# Stepwise editing of an antibody Fv against a JAB domain-containing protein

The target is a JAB domain-containing protein from uncultured Duncaniella sp.

Target sequence: MKSYNIPIVKMIYVSDNYDMPQLKCSKDAFKAFRNSYDDGEIGMQEFFKVAYLNRANKLIGIHTVSIGGTASTVVDIKILLSGALTAKAESIMLCHNHPSGNRRPSCMDDNLTKKIVSAAALFEMKVLDHIIITPDPKAYYSYADEGKI

Starting Fv, numbered sequentially along each chain: VH: DVQLQESGPSLVKPSQTLSLTCSVTGDLSAVLYISWIRKFPGNRLEYMGYVTLEGITFYNPSLKSRISITRDTSKNQYYLDLNSVTTEDTATYYCANSSFRYWGQGTLVTVSA VL: DIVLTQSPATLSVTPGNSVSLSCRASQSIRKDLHWYQQKSHESPRLLIKYALWLFSGIPSRFRGRGRGTRFRLSINSVETEDFGMYFCQQVRQLPYTFGGGTKLEIK

All structures and binding effects are computational predictions, and none is measured experimentally.

## Step 1

The edits are VH A30S and VL L54F/S56G. VH Ala30 grazes target Glu146 to Lys148, VL Leu54 hydrogen-bonds backbone to backbone with target Lys24, and VL Ser56 hydrogen-bonds to target Asp145. With these edits in place, predicted binding falls sharply, and the starting design remains the current lead. No reliable pose emerges. Losing the serine side chain may matter, but the effects are not separated here.

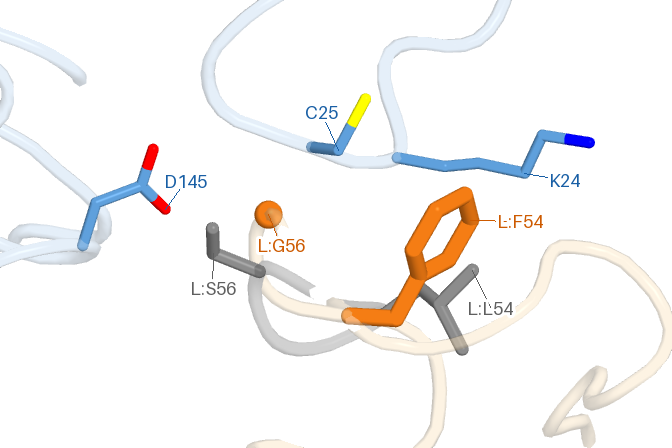
VL L54F/S56G, with old side chains gray, new ones orange, and target Lys24, Cys25 and Asp145 blue. In every panel, a dashed line is a polar contact in that particular model; only those that persist from model to model count as bonds in the text.

## Step 2

VH S29H replaces a serine that hydrogen-bonds to target Lys148. Relative to the current lead, the edit is predicted to make the Fv a poorer binder, and it is dropped. The new contacts are uncertain, but the larger histidine may be unable to reproduce the short hydroxyl's bond.

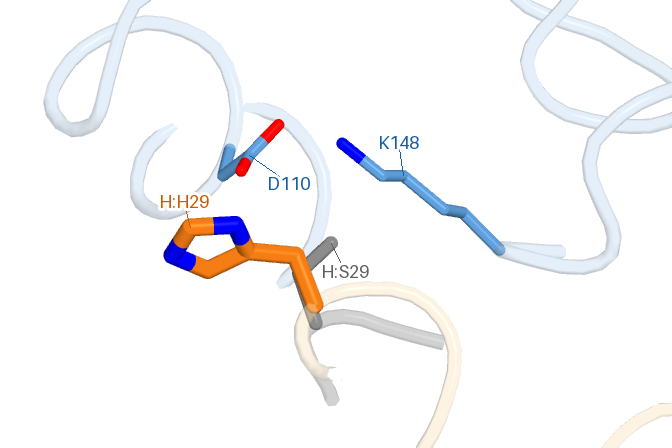
VH S29H with target Asp110 and Lys148.

## Step 3

This step combines VH E54W with VL Y50Q/S56H. VH Glu54 has no persistent contact, VL Tyr50 rests against target Lys126 and Leu128, and VL Ser56 bonds to target Asp145. Applied together, the edits are predicted to be strongly detrimental and are discarded. The complex cannot be modelled reliably. Lost aromatic packing and crowding near target Asp145 are both plausible causes.

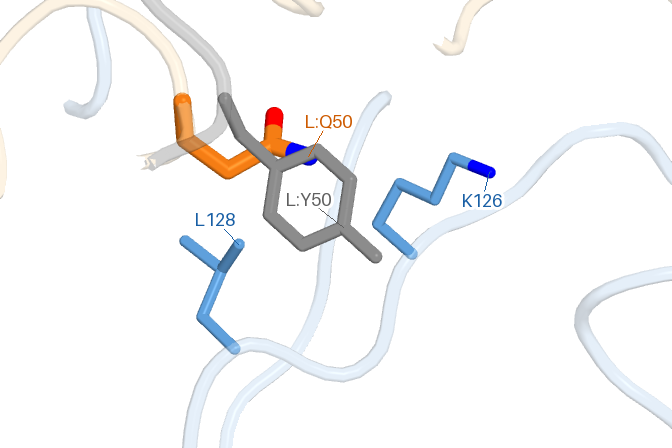
VL Y50Q with target Lys126 and Leu128.

## Step 4

VH D27Y changes an aspartate in marginal contact with target Lys148. With tyrosine in place, computed binding drops steeply, so aspartate stays. No dependable pose results. The negative charge probably attracts the lysine even without close contact, although tyrosine's bulk could also interfere.

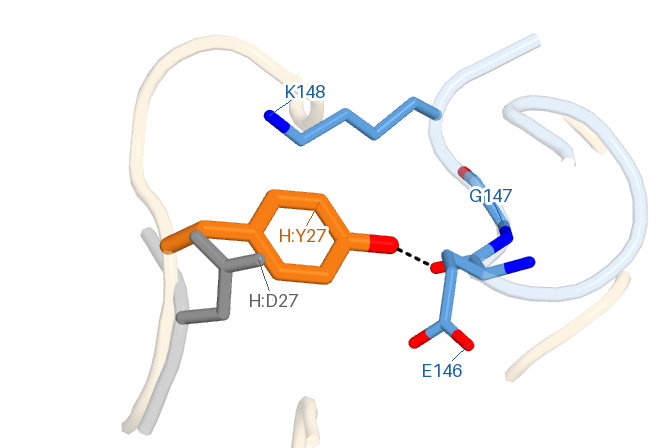
VH D27Y with target Glu146, Gly147 and Lys148.

## Step 5

VH S99H accompanies VL D32Q/L52S. VH Ser99 hydrogen-bonds to the backbone of target Gly147, VL Asp32 forms a salt bridge with target Lys126, and VL Leu52 lies against target Ala56 and Asn57. The variant is modelled as a much poorer binder than the current lead and is rejected. Its placement is uncertain. Crowding of the target backbone, lost charge pairing and reduced packing could each contribute.

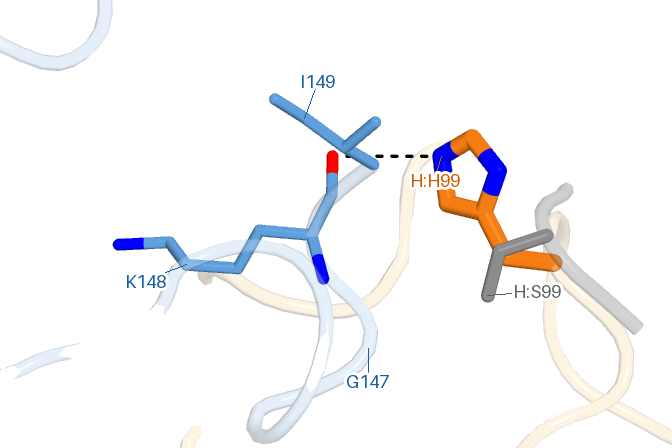
VH S99H with target Gly147, Lys148 and Ile149.

## Step 6

VL W53I alters a CDR-L2 tryptophan that covers target Leu23, Lys24, Cys25, Met93 and Leu128. The edit is predicted to be highly detrimental to binding and is not kept. No reliable complex is obtained. Hydrophobicity alone appears insufficient, since this broad patch probably needs a flat ring that branched isoleucine cannot supply.

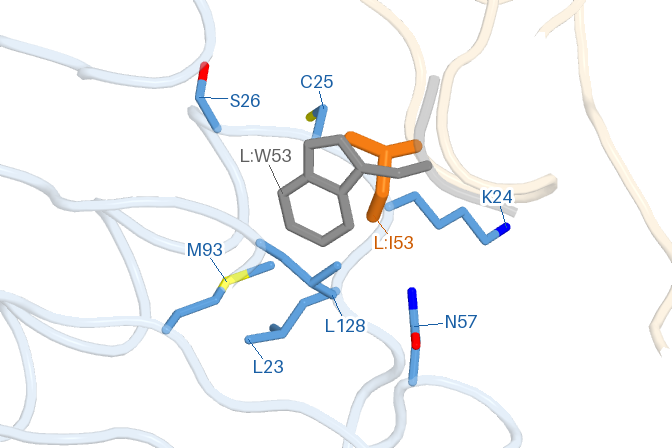
VL W53I with target residues including Lys24, Cys25, Met93 and Leu128.

## Step 7

The edits are VL R30K/Y50R/F55Y. VL Arg30 forms salt bridges with target Glu90 and Glu124, VL Tyr50 contacts target Lys126 and Leu128, and VL Phe55 brushes target Ala144 and Asp145. With these edits in place, predicted binding falls markedly, leaving the current lead unchanged. The pose is unresolved. Repulsion between the new arginine and target Lys126 is one possible cause.

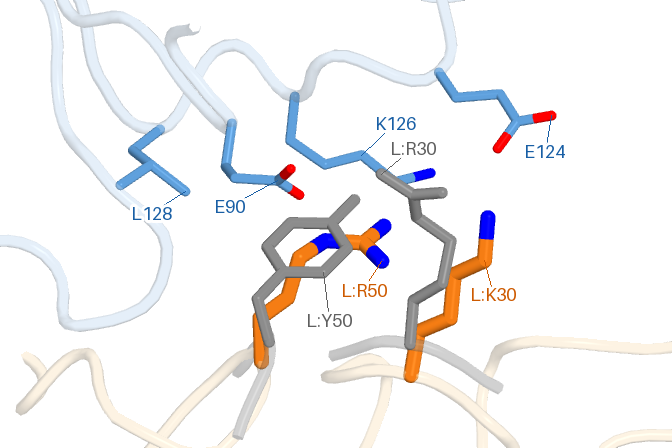
VL R30K/Y50R with target Glu90, Glu124, Lys126 and Leu128.

## Step 8

VH S29G/Y102W is paired with VL D32F. VH Ser29 bonds to target Lys148, VH Tyr102 bonds to the backbone of target Glu146, and VL Asp32 pairs with target Lys126. Relative to the current lead, the variant is a far weaker predicted binder and is set aside. No trustworthy pose is found. Each edit removes a polar group used at the interface, so any could be responsible.

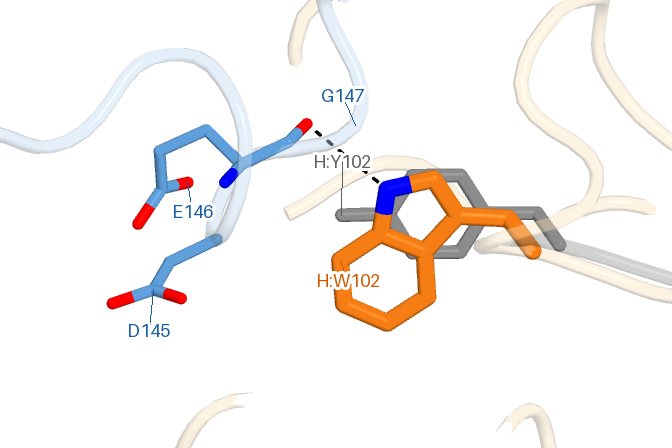
VH Y102W with target Asp145, Glu146 and Gly147.

## Step 9

VL L54F is now tested alone, at the leucine whose backbone bonds to target Lys24. The edit is predicted to benefit binding, and the variant becomes the current lead. Phenylalanine keeps the backbone bond and lays its ring against target Lys24 and Cys25, which plausibly explains the gain. Elsewhere, VH Asp27 gains a salt bridge with target Lys148, while VL Trp53 loses contact with target Leu23. The loss in step 1 therefore probably involves the other edits made there.

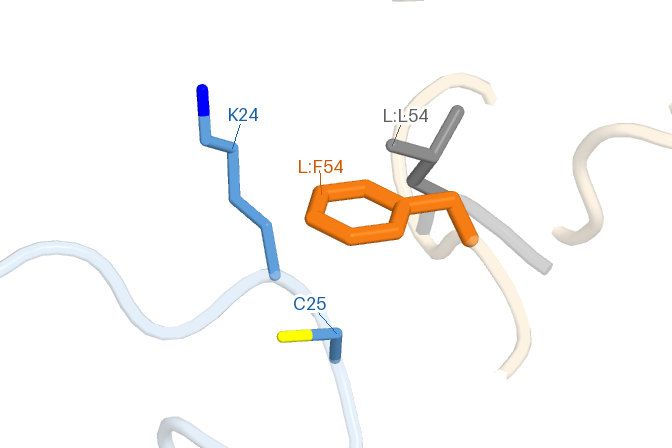
VL L54F with target Lys24 and Cys25.

## Step 10

This step joins VH I34N/Y102I with VL W53Y. VH Ile34 has no persistent contact, VH Tyr102 bonds to the backbone of target Glu146, and VL Trp53 covers target Lys24, Cys25, Met93, Leu128 and Asp129. With these edits in place, predicted binding rises, and all are carried forward.

VL Tyr53 preserves that packing and adds hydrogen bonds to target Asp129 and the backbone of target Ser26. VH Ile102 only skims the target, and VH Asn34 does not engage it. A ring whose hydroxyl satisfies the patch's polar rim is the likeliest explanation, although no edit is isolated.

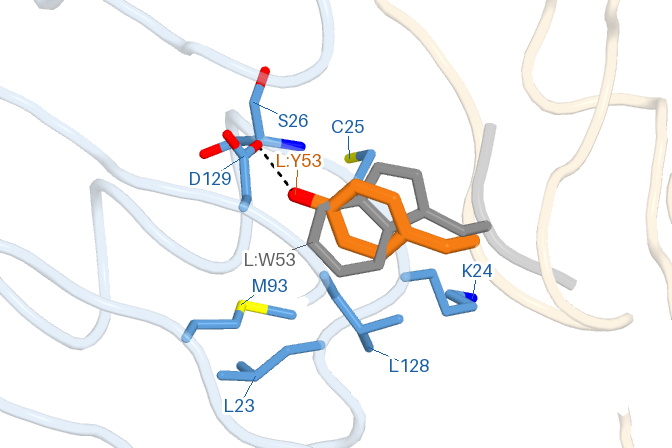
VL W53Y with target residues including Ser26, Met93, Leu128 and Asp129.

## Step 11

The edits are VH T52S/E54D and VL F55L. VH Thr52 and Glu54, in CDR-H2, lack stable target contacts, while VL Phe55 now rests on target Ala144. Relative to the current lead, the variant is a better predicted binder and replaces it. VL Leu55 still touches target Ala144, the new VH residues remain unengaged, and VL Lys49 loses its contacts with target Leu128. These contacts do not explain the gain.

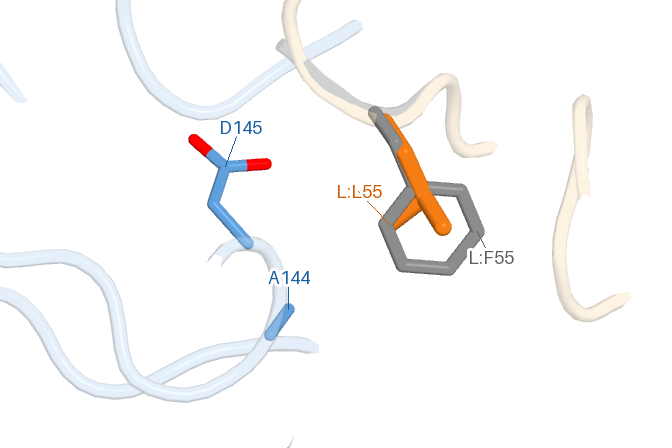
VL F55L with target Ala144 and Asp145.

## Step 12

VH L32E replaces a CDR-H1 leucine lying against target Lys114. The edit is predicted to be neutral for binding and is not adopted. Glutamate packs against the same lysine, suggesting that its methylene groups substitute adequately for leucine.

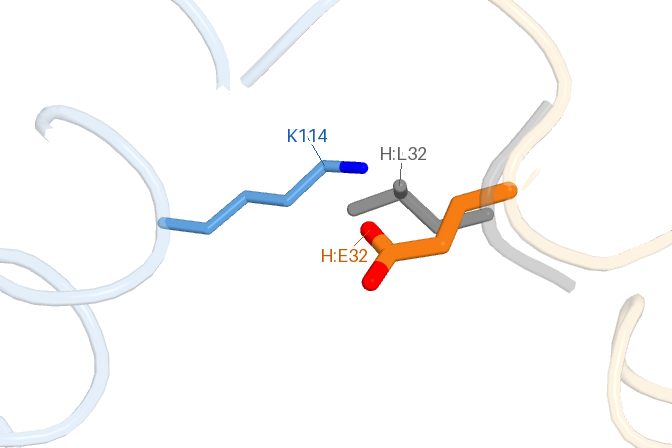
VH L32E with target Lys114.

## Step 13

VH Y33E is combined with the reversions VL Y53W/F54L. VH Tyr33 has no lasting contact, VL Tyr53 packs on its patch and bonds to target Ser26 and Asp129, and VL Phe54 holds the backbone bond to target Lys24. With these edits in place, computed binding falls sharply, and the current lead stands.

VL Trp53 packs broadly but lacks the tyrosine's hydrogen bonds, while VL Leu54 keeps the backbone bond. VL Lys49 shifts its bond from the backbone of target Ile149 to that of Leu128. The result is consistent with a role for the tyrosine hydroxyl, but the leucine or the new charge at VH Glu33, which makes no stable contact, may also contribute.

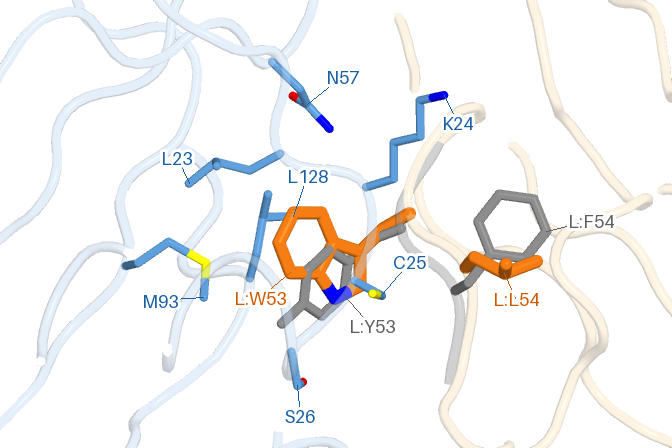
VL Y53W/F54L with target residues including Lys24, Cys25, Ser26 and Met93.

## Step 14

VH L28T/L32E accompanies VL L94Q. Of the original residues, only VH Leu32 consistently touches the target, at Lys114. The variant is predicted to bind about as well as the current lead, which is retained. VH Glu32 now adds a salt bridge to target Lys114, and the other new residues remain unengaged. The cost of desolvating the charges may offset their attraction.

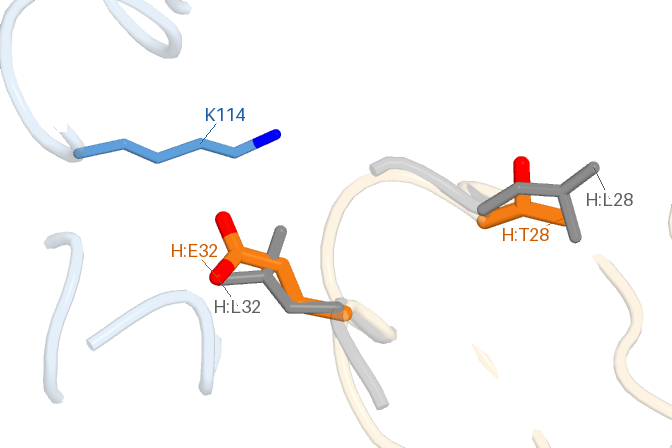
VH L28T/L32E with target Lys114.

## Step 15

VL L94Q alone changes a CDR-L3 leucine without stable target contact. The edit is predicted to be neutral and is not carried forward. Glutamine likewise finds no partner, so the position probably contributes little to the interface.

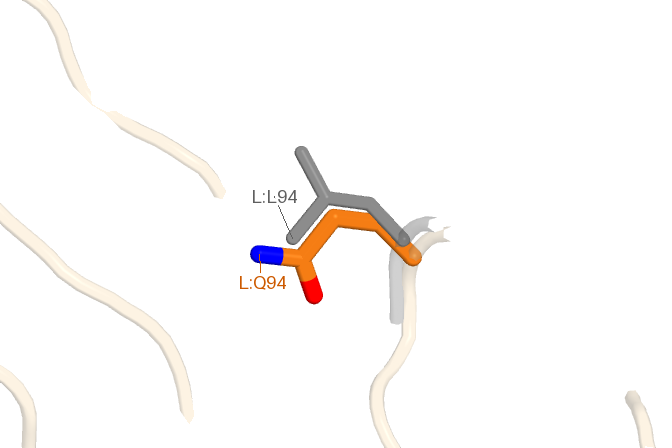
VL L94Q, with no target residue near enough to draw.

## Step 16

VL Y53R replaces the tyrosine that covers the patch around target Met93 and Leu128 and bonds to target Ser26 and Asp129. With arginine in place, predicted binding falls steeply, so tyrosine stays. No dependable pose is obtained. As with isoleucine, losing the aromatic ring probably matters, and positive charge may be unfavorable near target Lys24 and Lys126.

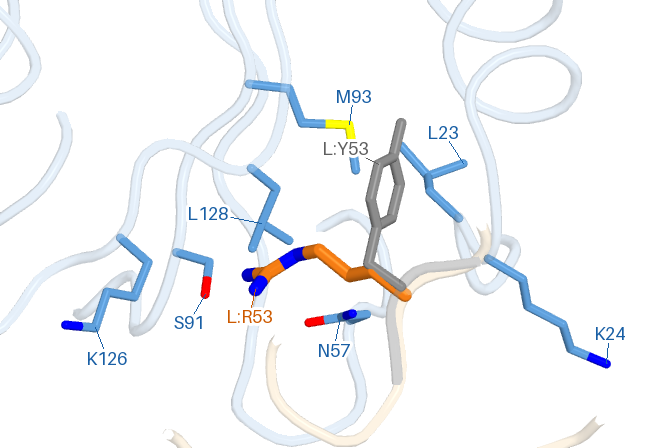
VL Y53R laid onto the earlier design's pose, with target residues including Lys24, Met93, Lys126 and Leu128.

## Step 17

The edits are VH S99R/I102E and VL Y50R. VH Ser99 bonds to the backbone of target Gly147, VH Ile102 grazes target Glu146 and Gly147, and VL Tyr50 lies against target Lys126 and Leu128. Relative to the current lead, the variant is a much poorer predicted binder and is rejected. Its pose is uncertain. Possible causes include excess bulk beside target Gly147 and like-charge repulsion at target Glu146 and Lys126.

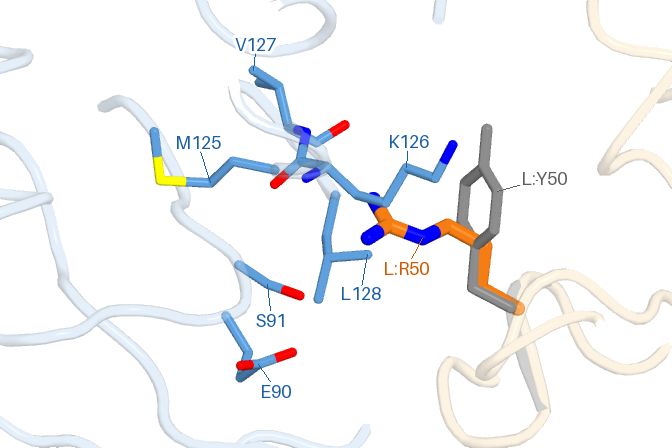
VL Y50R laid onto the earlier design's pose, with target residues including Glu90, Lys126 and Leu128.

## Final design and target preferences

The best design comes from step 11 and carries VH I34N/T52S/E54D/Y102I and VL W53Y/L54F/F55L. It is predicted to bind far better than the starting Fv, with a confidently modelled interface.

Final sequence: VH: DVQLQESGPSLVKPSQTLSLTCSVTGDLSAVLYNSWIRKFPGNRLEYMGYVSLDGITFYNPSLKSRISITRDTSKNQYYLDLNSVTTEDTATYYCANSSFRIWGQGTLVTVSA VL: DIVLTQSPATLSVTPGNSVSLSCRASQSIRKDLHWYQQKSHESPRLLIKYALYFLSGIPSRFRGRGRGTRFRLSINSVETEDFGMYFCQQVRQLPYTFGGGTKLEIK

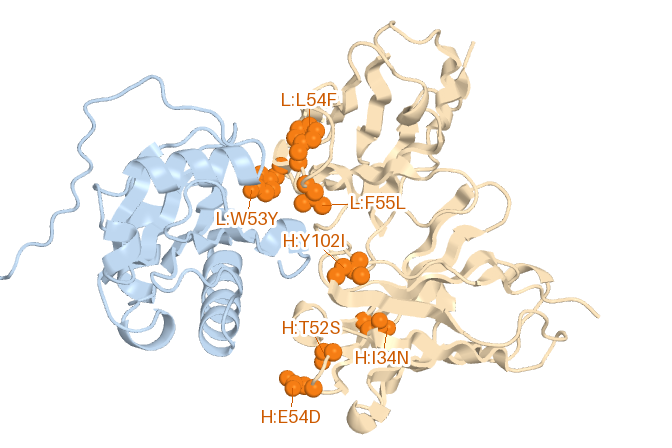
The final complex, with the target pale blue, the binder pale orange and side chains that differ from the start as orange spheres.

The predictions favor an aromatic CDR-L2. VL position 53 is best served by a ring over target Cys25, Met93 and Leu128, apparently tyrosine for preference because it also bonds to target Ser26 and Asp129. Isoleucine and arginine are strongly disfavored there. Phenylalanine is preferred to leucine at VL position 54, beside target Lys24. VL Tyr50 and Ser56 also seem worth keeping, although they are replaced only in combination with other edits.

Around this core, the models favor small polar residues along the target's C-terminus: VH Asp27 and Ser29 near target Lys148, and probably VH Ser99 at target Gly147. Every variant with a bulkier residue at these positions loses predicted binding. The final model also pairs VL Asp32 with target Lys126, and VL Arg30, Arg67 and Arg92 with target Glu90 or Glu124, although none of these pairs is tested alone. By contrast, an acid facing target Lys114 brings no predicted gain.